User: The target is a YbjN domain-containing protein from Actinomycetaceae.

Target sequence: MGWFTRRPRTRTAPAEDTVRPLSQERLTGILDAQGWHWVIDEDGDLGGNWEGNTFWFFLTGSDREVLQVQGALRDRLSLSELDALRLFIEDWHRDHYWPKCSYRVEEEDATVQLLASHTIDHEAGATDAQLLQQIRCALGTANQVFEAARETFALGGRTAD

Starting nanobody, numbered sequentially rather than by an antibody scheme: QVQLAESGGGLVQAGGSLRLSCAASGRTFSNYYMGWFRQAPGKERDFVAGIDNYGDNTYYADSVKGRFTITRDNYKNTLYLQMDSLKPEDTAVYYCKGDNIFSYRPDKRKVWGQGTLVTVSS

The predicted pose of the binder on its target:
Amino acid sequence: MGWFTRRPRTRTAPAEDTVRPLSQERLTGILDAQGWHWVIDEDGDLGGNWEGNTFWFFLTGSDREVLQVQGALRDRLSLSELDALRLFIEDWHRDHYWPKCSYRVEEEDATVQLLASHTIDHEAGATDAQLLQQIRCALGTANQVFEAARETFALGGRTAD
Amino acid sequence: QVQLAESGGGLVQAGGSLRLSCAASGRTFSNYYMGWFRQAPGKERDFVAGIDNYGDNTYYADSVKGRFTITRDNYKNTLYLQMDSLKPEDTAVYYCKGDNIFSYRPDKRKVWGQGTLVTVSS
């Protein structure tokens, strides 16, 4: 993906990259190697921000072998735009394999959040290079749909209608 | 976690103006989608206005559009509600709410202030 900035790397080659089980510490190490900022919140969830959008990294499955990268578009839509958002999501899924889009309704303030998800099963484990490639793909395709939504719904800089 | 305290409520004549403030403690205020809600006696709490964490987008209930303006100052950790052309129907306790955009879990995202009373006399 060409839309997030590549960080400078040290000239020292890393140790040999082998297939290993997934872990949160491994994920934070991979993010650190890219110079990408992350936080672990008070619930223990690993997250960060890319191009203004928030992402979380979950390890799921019975052996924590499934990586789920979950993103949320920073802009909210009005609940009155929900039908249009559903059509946008249907059109996206028709033409793209990733990400899997969904939405969250905040009924009390009549807004809707667009969400994007990548879920990858690493039953046999993965190398650091494989995990990094999946993270880049997840972040890249999620930010692609988020930018398309910002354009379609004219988000960012909107004043109260 | 942030703590919220509203101020600026009081008694005002119909047609008048009032400005509410919501002071947030902590350095993470810019992590929050913020909103104003109000509750009249014997009624449920109703949405008034919302603003995203950078202030780029705002949202208003139909009953206040054109009269109320929500703003925020992330340097001062403060949310504002400018209320113009006030009506007796605007009489309520006004609450500020924060919704932490960096918390995935819905039950841990929301924080509320204690409220400030606005009374609009005819």

Model: All structures and binding effects here come from computation, not measurement.

User: Does binding survive the nanobody substitutions Y54E and Y59E intact?

Model: No, predicted binding weakens sharply, and no reliable pose emerges. In the binder's CDR2, Y54 only grazes target R74, while Y59 lies against target R76 and T111 and hydrogen-bonds to the R76 backbone. Losing that ring is a plausible cause, but this trial cannot separate the substitutions.

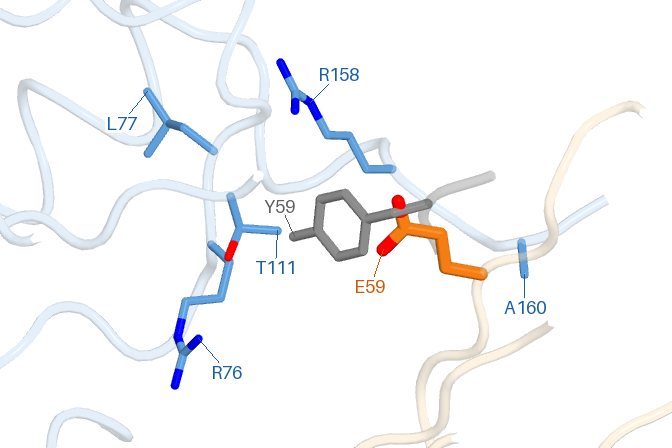
Y59E near target R76 and T111, with the old side chain gray, the new one orange and target residues blue. Each close-up shows one of several predicted models, with close polar atoms joined by dashes; only those that persist from model to model count as bonds in the text.

User: Would K108G be a gain or a loss for binding?

Model: A predicted gain, making this the incumbent, the design that later trials build on. K108 in CDR3 rests against target D43, whereas glycine makes no lasting contact. Elsewhere, binder F102 gains packing with target V39, the binder Y104 backbone bonds to target R104, and binder R109 moves away from the target's positive R76 and R104. Glycine's flexibility may let the loop settle better.

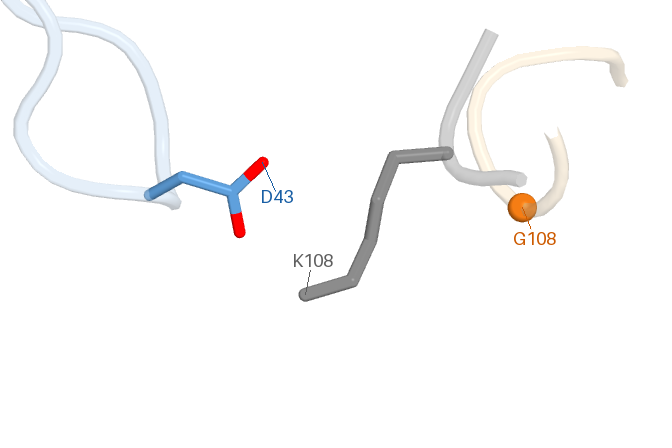
K108G beside target D43.

User: What does Y59W do to binding?

Model: It greatly weakens predicted binding. The binder's tyrosine packs against target R76 and bonds to its backbone; with tryptophan, the binder has no dependable placement. The larger ring may not fit, and it lacks the hydroxyl.

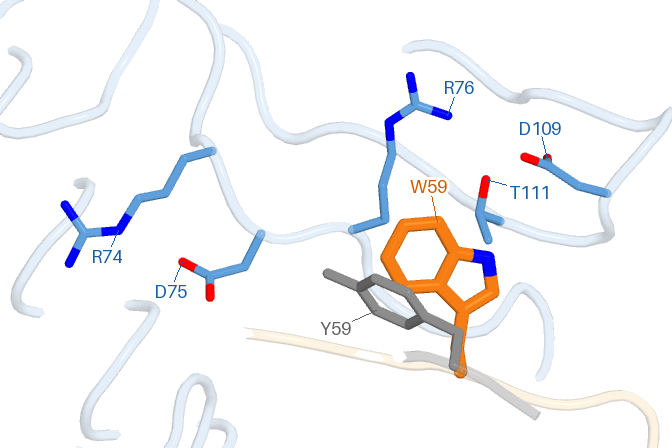
Y59W near target R76, D109 and T111.

User: Would D52R help or hurt the interaction?

Model: Hurt, and badly, in the prediction. D52 in CDR2 just brushes target R74, and the variant finds no convincing pose. A long, positive side chain could crowd or repel that arginine.

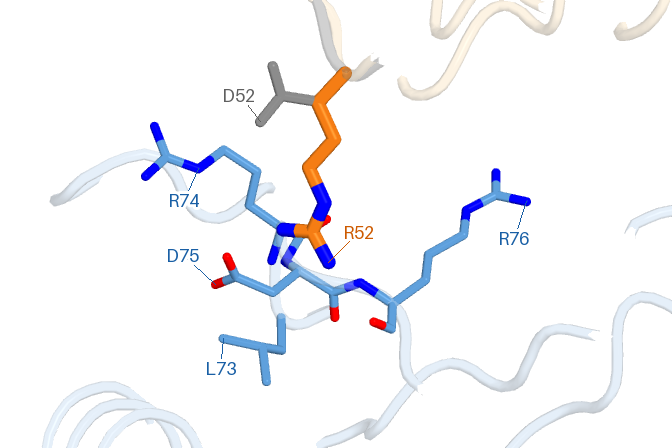
D52R laid onto the earlier design's pose, near target R74, D75 and R76.

User: If D56P and F102N were made, would binding suffer?

Model: Yes, modelled binding suffers severely, leaving the pose uncertain. Binder D56 forms a salt bridge with target R74, and binder F102 nestles against target V39, G48, N49 and T54. Proline removes the charge and asparagine removes the hydrophobic ring, so either could be responsible.

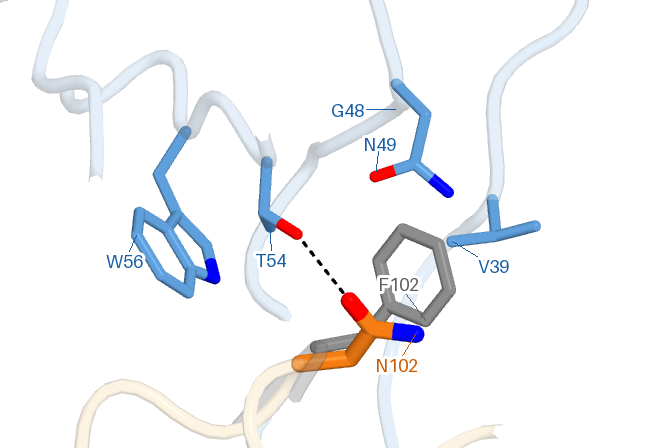
F102N among target V39, G48, N49, T54 and W56.

User: Could G55N with R105P give the binder a tighter hold?

Model: No, the predicted hold is far looser, with no trustworthy pose. G55 in CDR2 has no regular target partner, but R105 in CDR3 lies against target D43 and pairs with target D45. Proline would forfeit that attraction and restrict the backbone, though replacing the glycine might also strain CDR2.

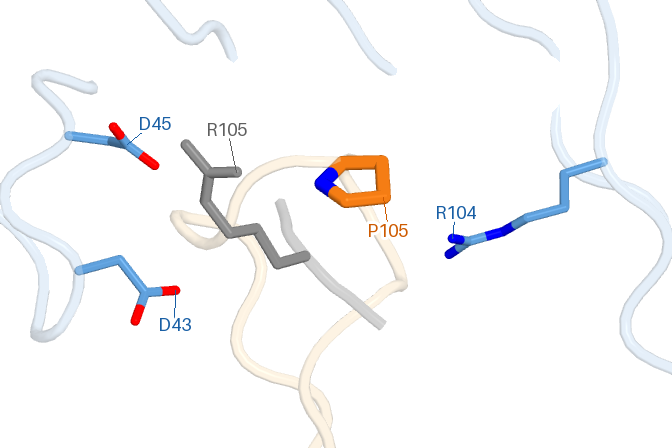
R105P near target D43, D45 and R104.

User: Does binding survive Y59W together with F102W?

Model: No, it is predicted to weaken greatly. The original rings sit against target R76 and the target's V39 patch, respectively, and the tryptophans cannot be placed reliably. Y59W already does comparable harm alone, so this says little about F102W.

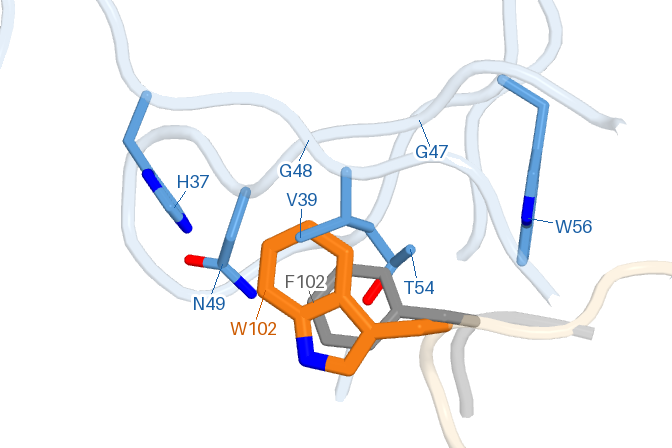
F102W near target V39, N49, T54 and W56.

User: Would D99N with Y104R be a gain or a loss?

Model: A large computed loss, without a credible pose. In CDR3, D99 makes a salt bridge to target R76, and Y104 rests on target W56, F58 and Q70. The pair neutralizes the bridging acid and puts a positive charge near target R104; either could explain the result.

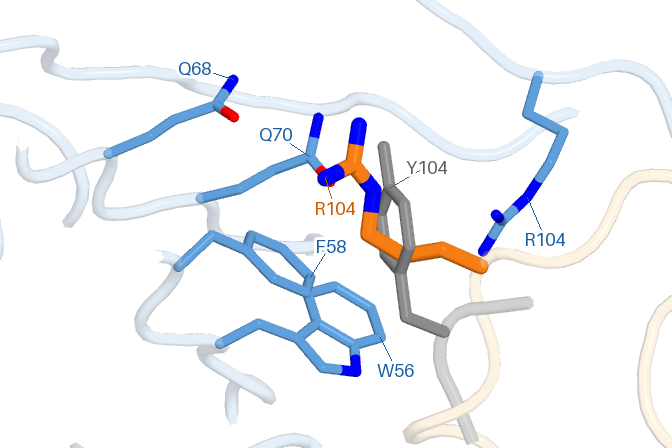
Binder Y104R near target W56, F58, Q70 and R104.

User: What does D52T do to binding?

Model: It weakens predicted binding drastically, and the pose is unresolved. Binder D52's light touch on target R74 hardly explains so much. Since small, neutral threonine and large, positive arginine both fare poorly, the negative charge or aspartate's role in shaping CDR2 may be what matters.

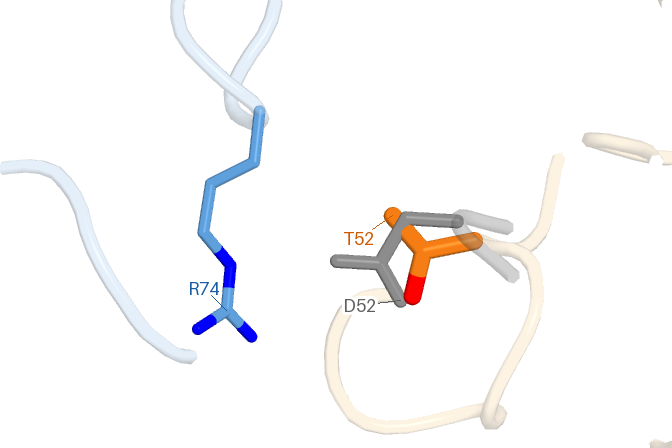
D52T beside target R74.

User: Would Y59Q help or hurt?

Model: It is predicted to hurt a great deal, and no firm pose remains. Glutamine can form hydrogen bonds but lacks the flat ring that binder Y59 lays against target R76. Together with Y59W, this suggests the site needs tyrosine's particular shape and reach.

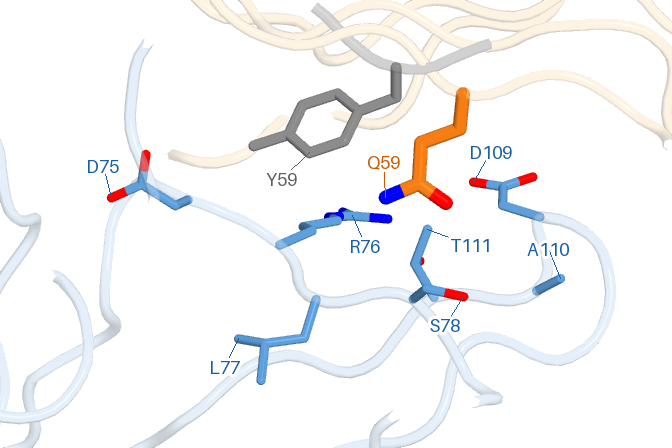
Y59Q near target R76, S78 and T111.

User: Would binding suffer with D99E?

Model: No, predicted binding actually improves, and D99E joins K108G in the incumbent. Glutamate keeps the salt bridge to target R76, although it now sits near the target's acidic D109 as well as E106. The binder Y104 backbone gains a hydrogen bond to target D41, and binder K110 gains a salt bridge to target E108. The longer side chain may preserve its pairing while letting CDR3 adjust.

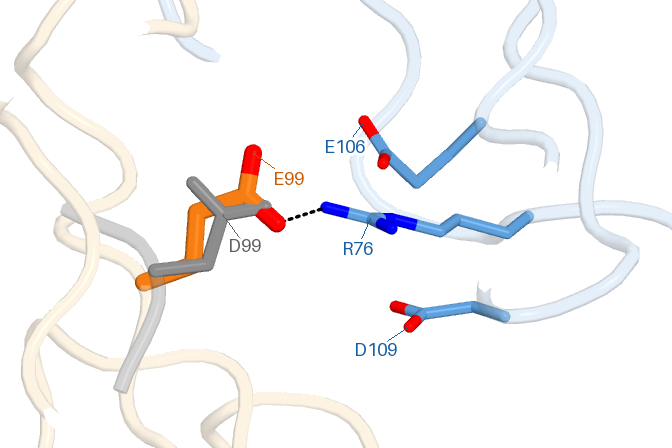
D99E near target R76, E106 and D109.

User: Could Y59M with Y104W tighten the hold?

Model: No, the modelled hold is looser. Binder M59 touches target S78 and T111 but loses tyrosine's packing and hydrogen bond with target R76. Binder W104 keeps target W56, F58 and Q70 and adds packing with R104 and L115, yet loses its backbone bonds to target D41 and R104. The extra packing apparently cannot cover the combined losses.

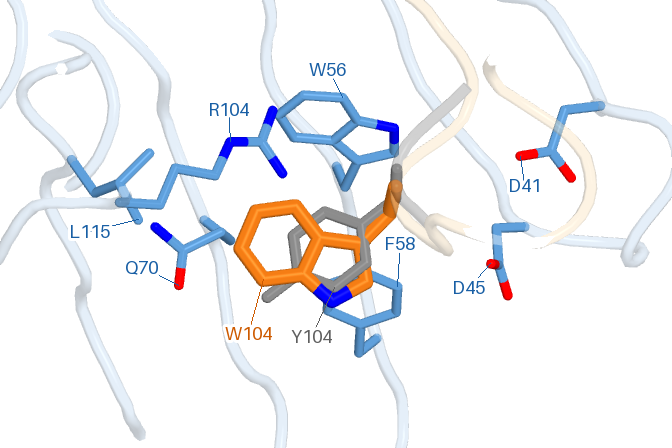
Binder Y104W among target D41, W56, F58, Q70, R104 and L115.

User: Does binding survive Y104F intact?

Model: No, it weakens in the prediction. Phenylalanine retains the packing with target W56, F58 and Q70, but the backbone bond to target D41 disappears, as do CDR2's backbone bonds to target G157 and A160. Removing the hydroxyl may shift how the binder sits, an indirect effect.

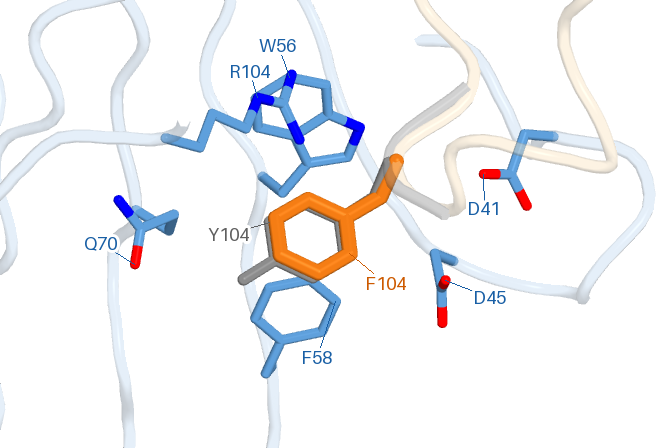
Binder Y104F near target D41, W56, F58 and Q70.

User: Would Y54I with P106S be a gain or a loss?

Model: A predicted gain, and both enter the incumbent. Binder I54 leans on target R74 as tyrosine does, and neither proline nor serine at CDR3 position 106 holds a target contact. An unfavorable approach between binder D52 and target D75 disappears, while another appears between binder D62 and target D161. The contacts do not clearly explain the gain, and neither substitution can take sole credit.

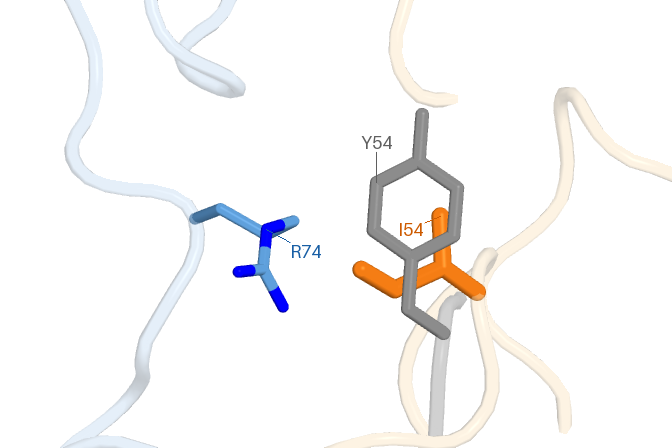
Y54I beside target R74.

User: What does Y33D do to binding?

Model: It sharply weakens computed binding. Y33 in CDR1 packs against target R76 and hydrogen-bonds to target D109. Aspartate instead pairs with target R74, which loses its contacts with binder D52, I54 and D56. The new salt bridge seems to draw that arginine away from CDR2.

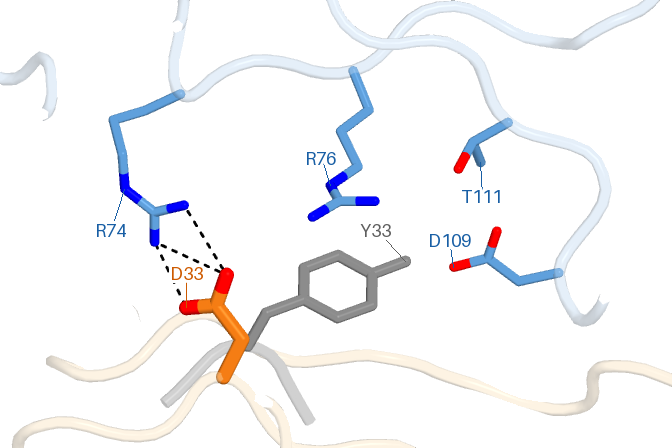
Y33D near target R74, R76 and D109.

User: Would Y33Q with T58F help or hurt?

Model: They hurt predicted binding considerably. Binder Q33 only skims target R76 and lacks the bond to target D109. In CDR2, T58 hydrogen-bonds with target T159 and A160, whereas phenylalanine lies against target R158, and neighboring bonds to target G156 and G157 vanish. Both sites lose contacts, and new salt bridges from binder R109 to target E42 and D43 apparently do not compensate.

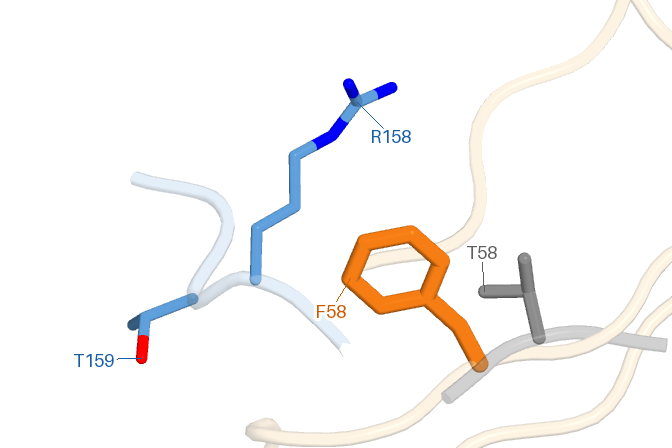
Binder T58F near target R158 and T159.

User: If N53E were made, would binding suffer?

Model: No, it is expected to hold steady, and the incumbent stays. N53 in CDR2 scarcely reaches target R74; glutamate packs against it without forming a salt bridge, and binder T58 gains a backbone bond to target R158. With binder D52 and D56 already paired to R74, another acid may add little.

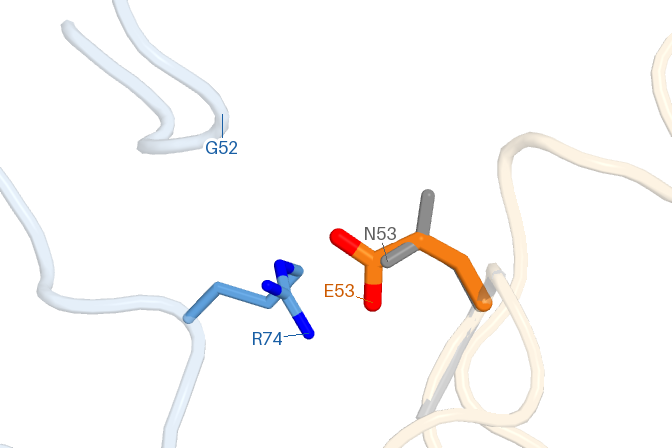
N53E near target G52 and R74.

User: Which design is best overall?

Model: The one carrying K108G, D99E, Y54I and P106S. It is predicted to bind far better than the start, with moderate confidence in the modelled interface.

Final sequence: QVQLAESGGGLVQAGGSLRLSCAASGRTFSNYYMGWFRQAPGKERDFVAGIDNIGDNTYYADSVKGRFTITRDNYKNTLYLQMDSLKPEDTAVYYCKGENIFSYRSDGRKVWGQGTLVTVSS

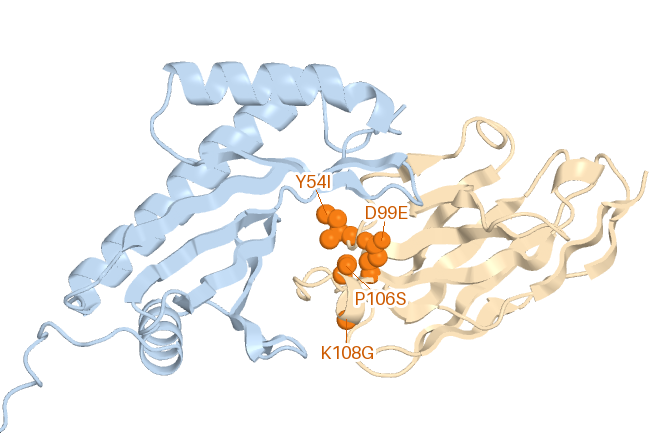
The final complex, with the target pale blue, the binder pale orange and side chains that differ from the start as orange spheres.

User: What does this target want from a binder?

Model: The predictions favor acids and tyrosines around the target's arginines: binder D52 and D56 at target R74, and binder Y33, Y59 and E99 at target R76. Single substitutions support D52, Y33, Y59 and glutamate over aspartate at 99. CDR2 also hydrogen-bonds along target G156 to A160.

In CDR3, they favor tyrosine at 104 against target W56, F58 and Q70, and glycine at 108, perhaps for flexibility. Binder F102 covers the target's V39 patch, while binder K97, R105, R109 and K110 meet target acids. Those roles, like that of D56, rest on contacts or paired substitutions, and binder I54 and S106 are supported only together.

The predictions argue against replacing the binder's tyrosines at 33, 59 and 104, even with other aromatics at the latter two, against removing the acid at 52, and against adding a charge that competes for an already well-paired target arginine.